Interviewer: One phenylalanine stands out on this target, sitting in a loop beside a proline and an aspartate. The target is a DUF4352 domain-containing protein from Streptococcus cristatus, and the binder is an 81-residue minibinder. The target's sequence is MKKFLFFSGIVLASFLLASCKDSYSEKSETTIEIRNSSHDKKQSTPSKIGDSYIFTENDITARSHGGVGLKATINSAEIKEIKNVNQEVVKAVVFQWTAENTTDHYIDLVGFTIIDGAGNPARSTFSEGISTFPVDGIGPGMKVNITEVYQVENDSKPYTIMYEDHSWTVE
The binder starts as MKEQLENVKKVLEILEQIPGVISSSESIKIYKDFKLLKAEKGDEKALADLKEFTAKIMKRGKDKIEEAGFSYEELKELLNS

This is the structural model for those sequences.
């Protein structure tokens, strides 16, 4: 198996010295661990409302859920009063988004995480006449428009709308 | 209407036993519980909504339903009876 693997001489900057011996200290996973097993956590830059994002293999959470190749666009978001599942009038983030499956296979959709300006999470709810029929996945090449409603405790902006590894800011 | 609701509940119970057929997302659970509650109180539109919801889940999960040893056509007939 010409699977040259994980050992392939990745650079050890502080050890270029290796200059000399690199012999058997070649890239053990251990050596790599000391320097790189850490750390380089790449965070995607938050999008603005209206922006699209396409999940890639670098989006580790989306990848673990089979979401690579999903294109998500949050088209609008507003805070207003709605009737929740208990028929109570509550304050909510109401946002419309488009899920587009750019792949040749089915993509399951997951829930959003929404955080208010004070750091508190919002709670998913349903509002008749506002919320669309729930969509738990989309077939190859399909595109669906969805309106979601998340109940909030206050009107503390900015809100962060998170899906997997990516977020949008609602000013 | 009670018989139709009971049939929908039986189908949903079976689907819940099959891994990966019903999404575990919070929004799906909230919708299902909400429509089920209203249908139990006699809301005919909520029953129709719940049947449509269940039919969509079954259609998407047909392969998994069959792999688990259930008949998609029998469940579909039960849902519509």
How does the starting binder meet that phenylalanine?

Designer: It is Phe133 of the target, and the binder's Tyr31, Glu52, Phe53 and Lys56 all lie against it. Nearby, binder Lys35 and Lys38 form salt bridges with target Glu128, and binder Arg60 does the same with target Asp136. Everything here, structures and effects alike, is computed; no binding has been measured.

Interviewer: The first step is K10E/S25N. What do those residues do beforehand?

Designer: Neither Lys10, in the binder's first helix, nor Ser25, in a loop, has a lasting contact with the target. The pair ranks higher than the starting design, so both mutations enter the baseline. Glu10 now rests on target Lys3, an opposite charge that probably suits it, and Asn25 sits against target Val110. Binder Ser27 also gains a hydrogen bond to target Ser124. The two mutations can't be credited separately.

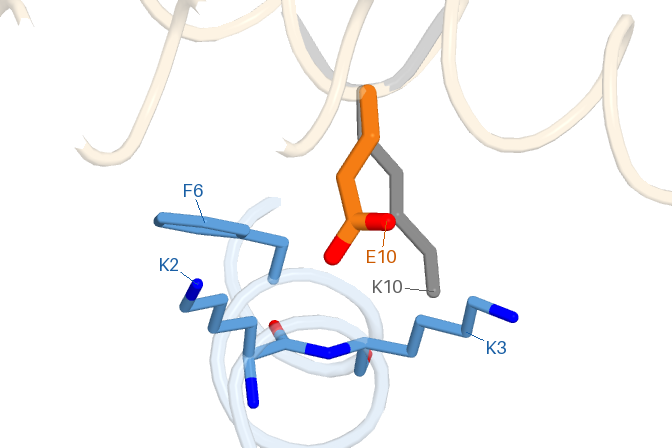
Close-up of K10E with the target's Lys2, Lys3 and Phe6; the old side chain is gray, the new one orange and the target's residues blue. In every panel, a dashed line is a polar contact in that particular model; some don't hold up in repeat predictions, and the text doesn't count them.

Interviewer: Next comes Y31L/K56F/E74Y. What is at stake?

Designer: Tyr31, in the second helix, covers target Phe126, Phe133 and Pro134. Lys56, in the third, lies along Phe133, while Glu74, in the fourth, touches nothing steadily. The calculation strongly disfavors the trio, and the baseline stands. No trustworthy placement emerges for the variant, so there are no new contacts to read. Losing Tyr31's aromatic ring may hurt, but nothing here separates the three.

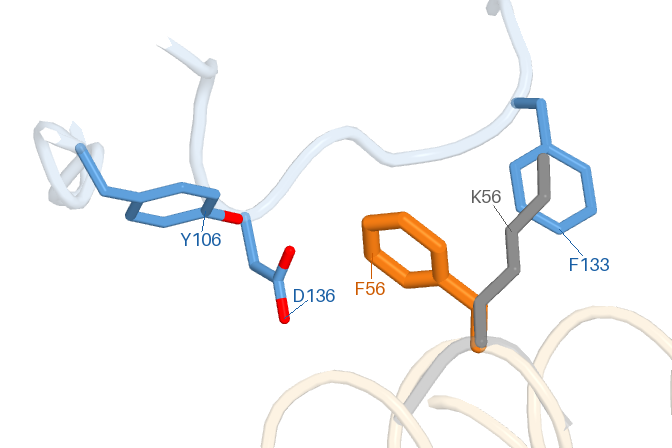
Close-up of K56F with the target's Tyr106, Phe133 and Asp136.

Interviewer: Then E10Y/E52D/E74D. Which of these residues touch the target?

Designer: Two do: Glu10 rests on target Lys3, and Glu52, in the third helix, on Phe133. Glu74 has no steady partner. Predicted affinity falls sharply and the baseline is unchanged. Again the modelled pose can't be trusted. E10Y gives up a negative charge near Lys3 and E52D shortens a side chain at Phe133, so either could contribute.

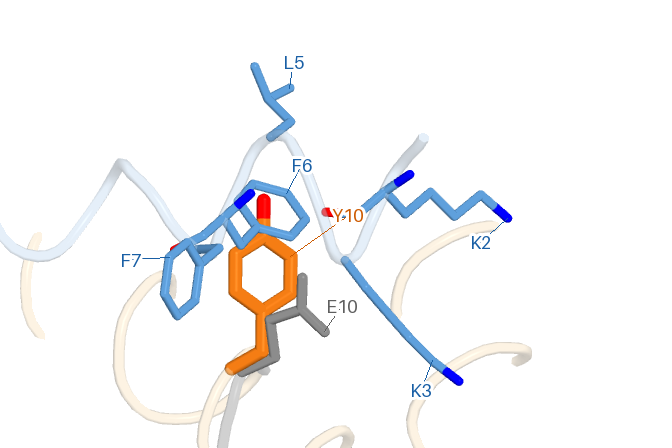
Close-up of E10Y with the target's Lys2, Lys3, Leu5, Phe6 and Phe7.

Interviewer: Now a single mutation, I30V. Where does Ile30 sit?

Designer: It is in the second helix, against target Thr125. With valine the design ranks higher, and I30V joins the baseline. Val30 reaches both Ser124 and Thr125, the pose shifts, and binder Ser27 picks up a hydrogen bond to target Tyr150. A slightly smaller greasy side chain seems to fit better beside these small residues.

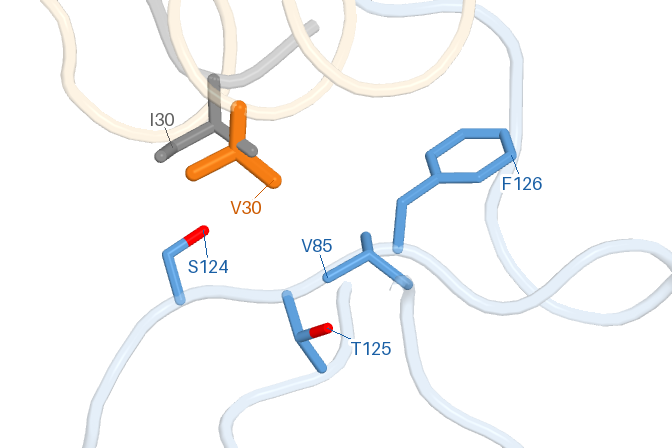
Close-up of I30V with the target's Val85, Ser124, Thr125 and Phe126.

Interviewer: The following step is F34H. What does Phe34 contribute?

Designer: From the second helix it packs against target Val85, Phe126 and Glu128. The swap comes out about level in predicted affinity, so the baseline keeps Phe34. His34 still covers Val85 and Phe126, and it hydrogen-bonds to Glu128. The polar gain may simply offset the lost hydrophobic bulk.

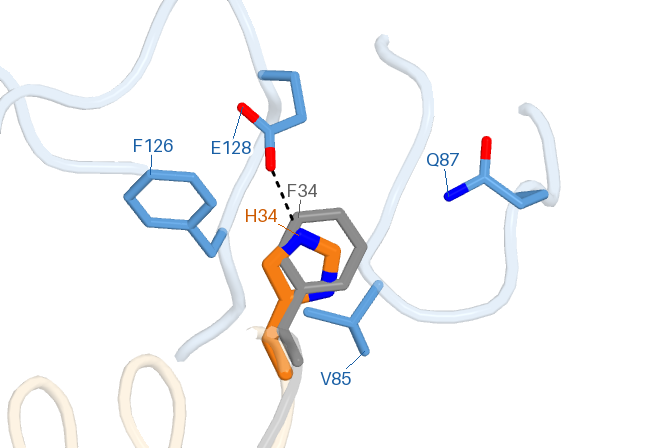
Close-up of F34H with the target's Val85, Gln87, Phe126 and Glu128.

Interviewer: What about D49E, one carbon longer?

Designer: Asp49, in the third helix, makes no steady contact. The calculation neither favors nor disfavors the change, and Asp49 stays. The pose shifts, and Glu49 brings a negative charge near target Glu128. Any repulsion there appears too weak to matter.

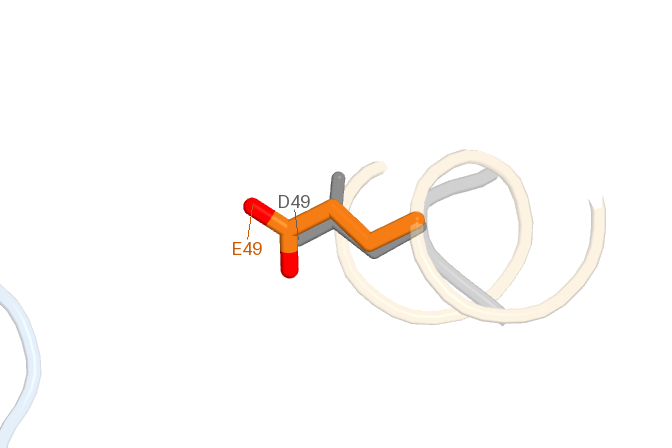
Close-up of D49E, with no target residue drawn.

Interviewer: Then Q17K/K38M. What do the old side chains hold?

Designer: Gln17, in the first helix, rests on target Phe6. Lys38, in the second, has its salt bridge with Glu128. Together the mutations rank far lower, and neither is kept. The predicted placement is unreliable, so the contacts explain little. K38M removes a charge that pairs with Glu128, but Q17K changes at the same time.

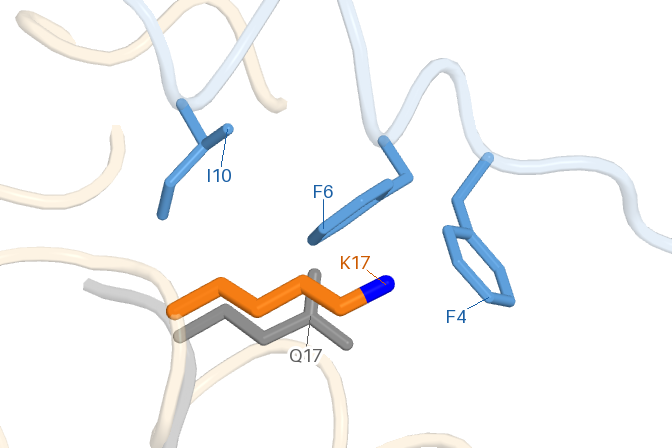
Close-up of Q17K with the target's Phe4, Phe6 and Ile10.

Interviewer: Three aromatics arrive together in Q17F/N25W/F34Y. What do they replace?

Designer: Gln17's contact with target Phe6, Asn25's packing on Val110 and hydrogen bond to that residue's backbone, and Phe34's packing on Val85, Phe126 and Glu128. The combination ranks lower, and the baseline holds. Phe17 finds no steady partner. Trp25 packs on Val110 and Gly111 without the hydrogen bond, while Tyr34 adds hydrogen bonds to Gln87 and Glu128. Binder Ser27 also loses its bond to Glu148. Those lost polar contacts may outweigh the gains, though the blame can't be divided.

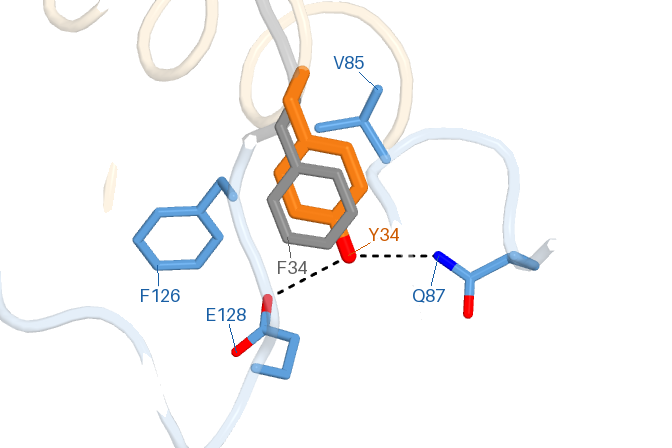
Close-up of F34Y with the target's Val85, Gln87, Phe126 and Glu128.

Interviewer: Next, Q17E/I18V/E26L. Are these central positions?

Designer: Mostly not. Gln17 rests on target Phe6, Ile18 has no steady contact, and Glu26, at the second helix, only grazes Ser124. Even so, predicted affinity drops a long way, and all three are left out. Glu17 slips to a marginal touch on Ser14, Val18 still contacts nothing steadily, and Leu26 packs on Ser124. The pose moves as well. These contacts don't account for so large a fall.

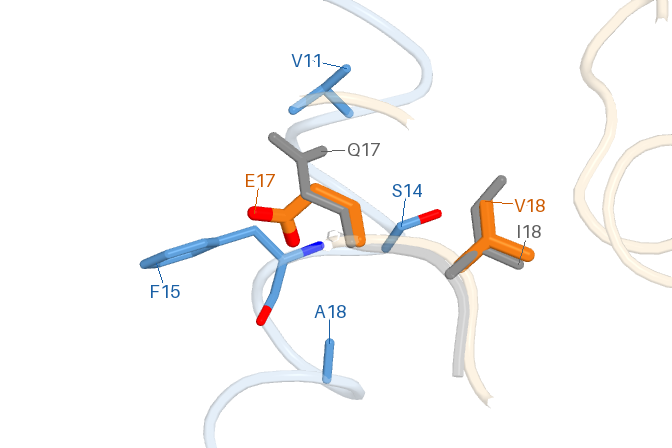
Close-up of Q17E and I18V with the target's Val11, Ser14, Phe15 and Ala18.

Interviewer: I28A/E52T trims two contact residues. What do they cover?

Designer: Ile28, in the second helix, packs on target Pro134 and Asp136, and Glu52 on Phe133. The double mutation is strongly disfavored by the calculation, so the baseline keeps both residues. No dependable pose results. Alanine offers much less hydrophobic surface to Pro134, a plausible part of the loss, but E52T is never tested alone.

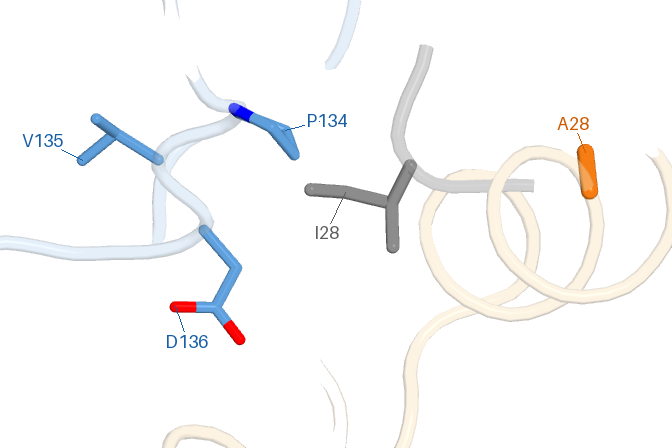
Close-up of I28A with the target's Pro134, Val135 and Asp136.

Interviewer: And L78Q, out in the last helix?

Designer: Leu78 has no lasting contact with the target. The variant ranks level with the baseline, which stays as it is. Gln78 makes no steady contact either, though the pose shifts. With nothing to gain or lose at the interface, a flat result is unsurprising.

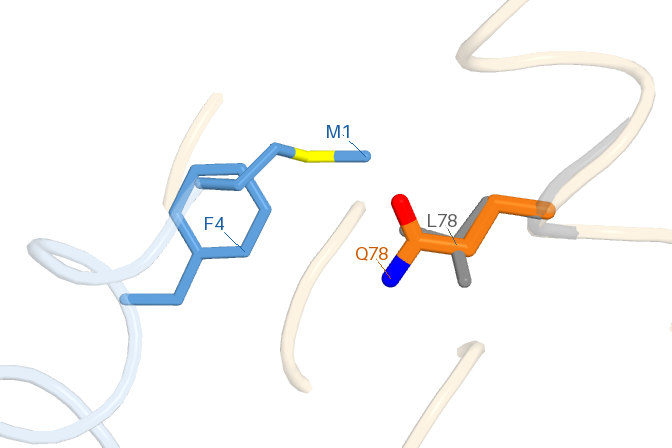
Close-up of L78Q with the target's Met1 and Phe4.

Interviewer: F34H returns, now as F34H/K38L/R60K. What are the old contacts?

Designer: Phe34 packs on target Val85, Phe126 and Glu128, and Lys38 pairs with Glu128. Arg60, in the third helix, hydrogen-bonds to Tyr106 and forms salt bridges with Asp108 and Asp136. The trio is favored by the calculation, and all three mutations are carried forward. His34 hydrogen-bonds to Glu128, and Leu38 has only a faint touch there. Lys60 keeps both salt bridges and adds a hydrogen bond to Asp136's backbone. Since F34H alone was level, the gain probably depends on at least one of the others.

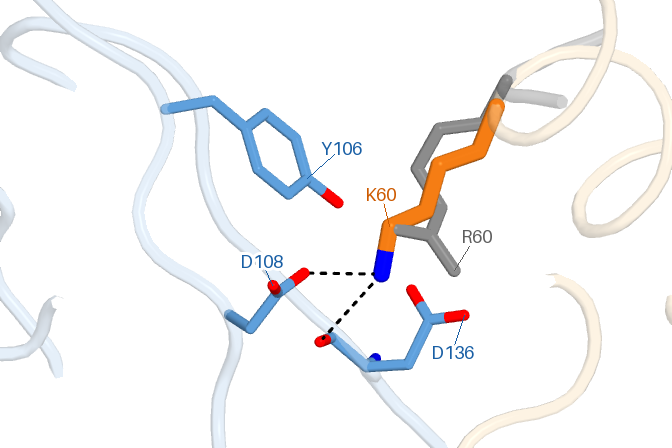
Close-up of R60K with the target's Tyr106, Asp108 and Asp136.

Interviewer: The same position is tested again with K60E. What would change?

Designer: Lys60's positive charge, which pairs with target Asp108 and Asp136, becomes negative. The mutant ranks lower, and Lys60 remains in the baseline. Glu60 hydrogen-bonds to Tyr106, but it sits close to Asp136 with the same charge. Repulsion in place of attraction is the likely reason.

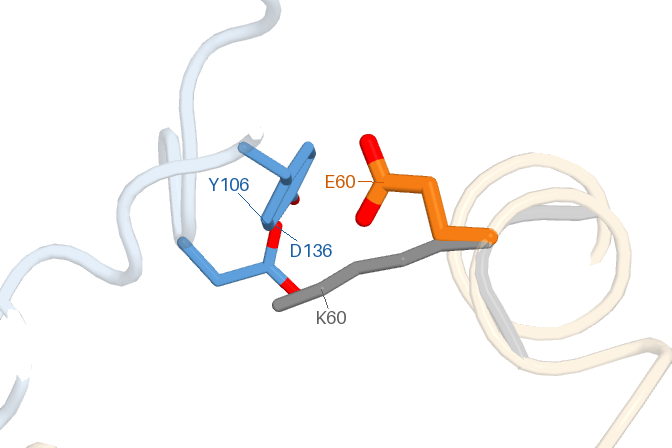
Close-up of K60E with the target's Tyr106 and Asp136.

Interviewer: K35H comes next. What does Lys35 do?

Designer: It sits in the second helix and forms a salt bridge with target Glu128. Predicted affinity falls steeply with histidine, so Lys35 stays. His35 packs on Phe126 and no longer pairs with Glu128. Histidine is mostly uncharged at neutral pH, so the lost charge pairing probably matters more than the new aromatic contact.

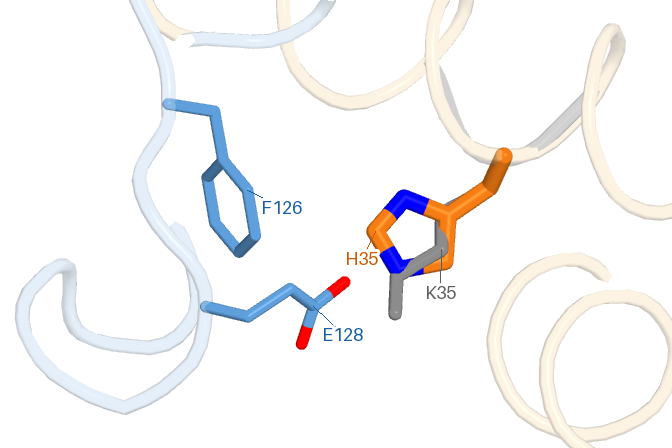
Close-up of K35H with the target's Phe126 and Glu128.

Interviewer: Now E26Q/S27W/E52F. Which contacts are in play?

Designer: Glu26 packs on target Ser124, Ser27 hydrogen-bonds to Ser124 and Glu148, and Glu52 lies on Phe133. The set ranks far lower, and none of it is adopted. Gln26 and Phe52 keep their partners. Trp27 spreads over Phe133, Pro134, Ile146 and Glu148 but drops Ser27's hydrogen bonds. The pose shifts, and binder Lys60 loses its packing on Asp136. A side chain as large as tryptophan may be displacing the binder, though the three mutations aren't separated.

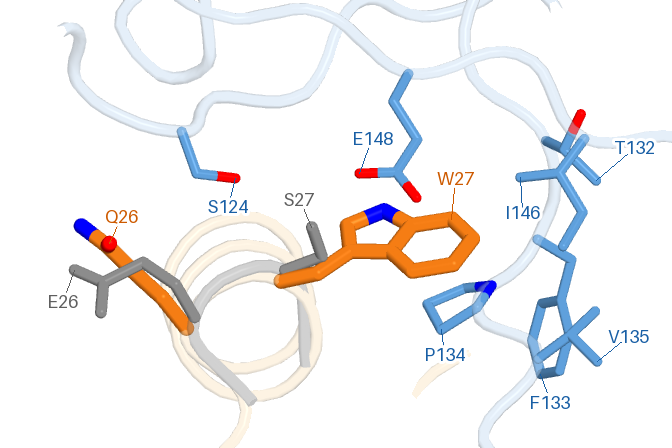
Close-up of S27W and E26Q with the target's Ser124, Thr132, Phe133, Pro134, Val135, Ile146 and Glu148.

Interviewer: And D49Y, at a position already tried with glutamate?

Designer: Asp49 now makes slight contact with target Phe133. Tyrosine is heavily disfavored by the calculation, and the baseline keeps Asp49. The variant has no reliable pose, so its contacts can't explain the drop. Glutamate was tolerated here, so a bulky aromatic may be what the site rejects.

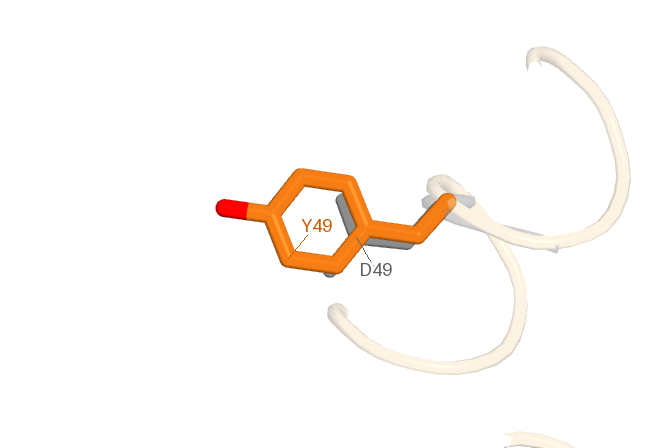
Close-up of D49Y, with no target residue close enough to be drawn.

Interviewer: Which design stands at the end?

Designer: The one carrying K10E/S25N/I30V/F34H/K38L/R60K. It ranks far higher than the starting binder, and its modelled interface is confident. Its sequence is MKEQLENVKEVLEILEQIPGVISSNESIKVYKDHKLLLAEKGDEKALADLKEFTAKIMKKGKDKIEEAGFSYEELKELLNS

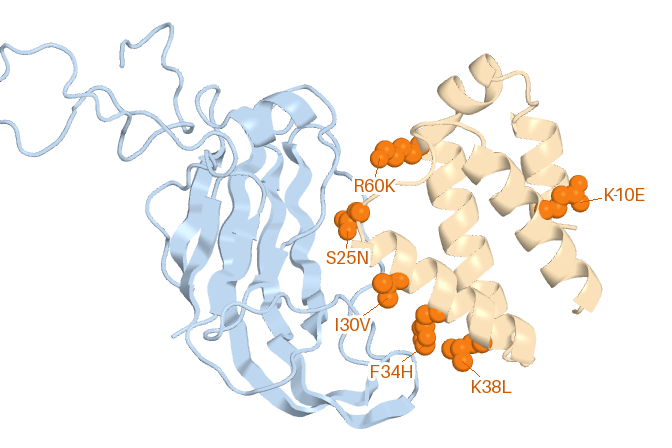
The whole complex, target pale blue and binder pale orange, with the side chains that differ from the start as orange spheres.

Interviewer: So what does this target want from a binder?

Designer: The predictions favor positive charge facing its acidic residues. Lysine at binder position 35 answers Glu128, and histidine is a poor substitute. Position 60 needs a positive side chain for Asp108 and Asp136; arginine and lysine both serve, while glutamate is disfavored. Position 38 is less strict, since leucine appears in the best design.

Around Phe133 and Pro134, the predictions favor keeping Ile28, Tyr31, Glu52, Phe53 and Lys56. That advice is softer: Phe53 was never changed, and the others changed only in groups. Valine suits position 30, beside Ser124 and Thr125. At position 34, phenylalanine and histidine are about equal on their own. Small polar residues look right at 25 and 27, where asparagine and serine hydrogen-bond to the target, though tryptophan was tried there only alongside other mutations.

What to avoid is negative charge at position 60, tyrosine at 49 and, more tentatively, large aromatics at 25 and 27.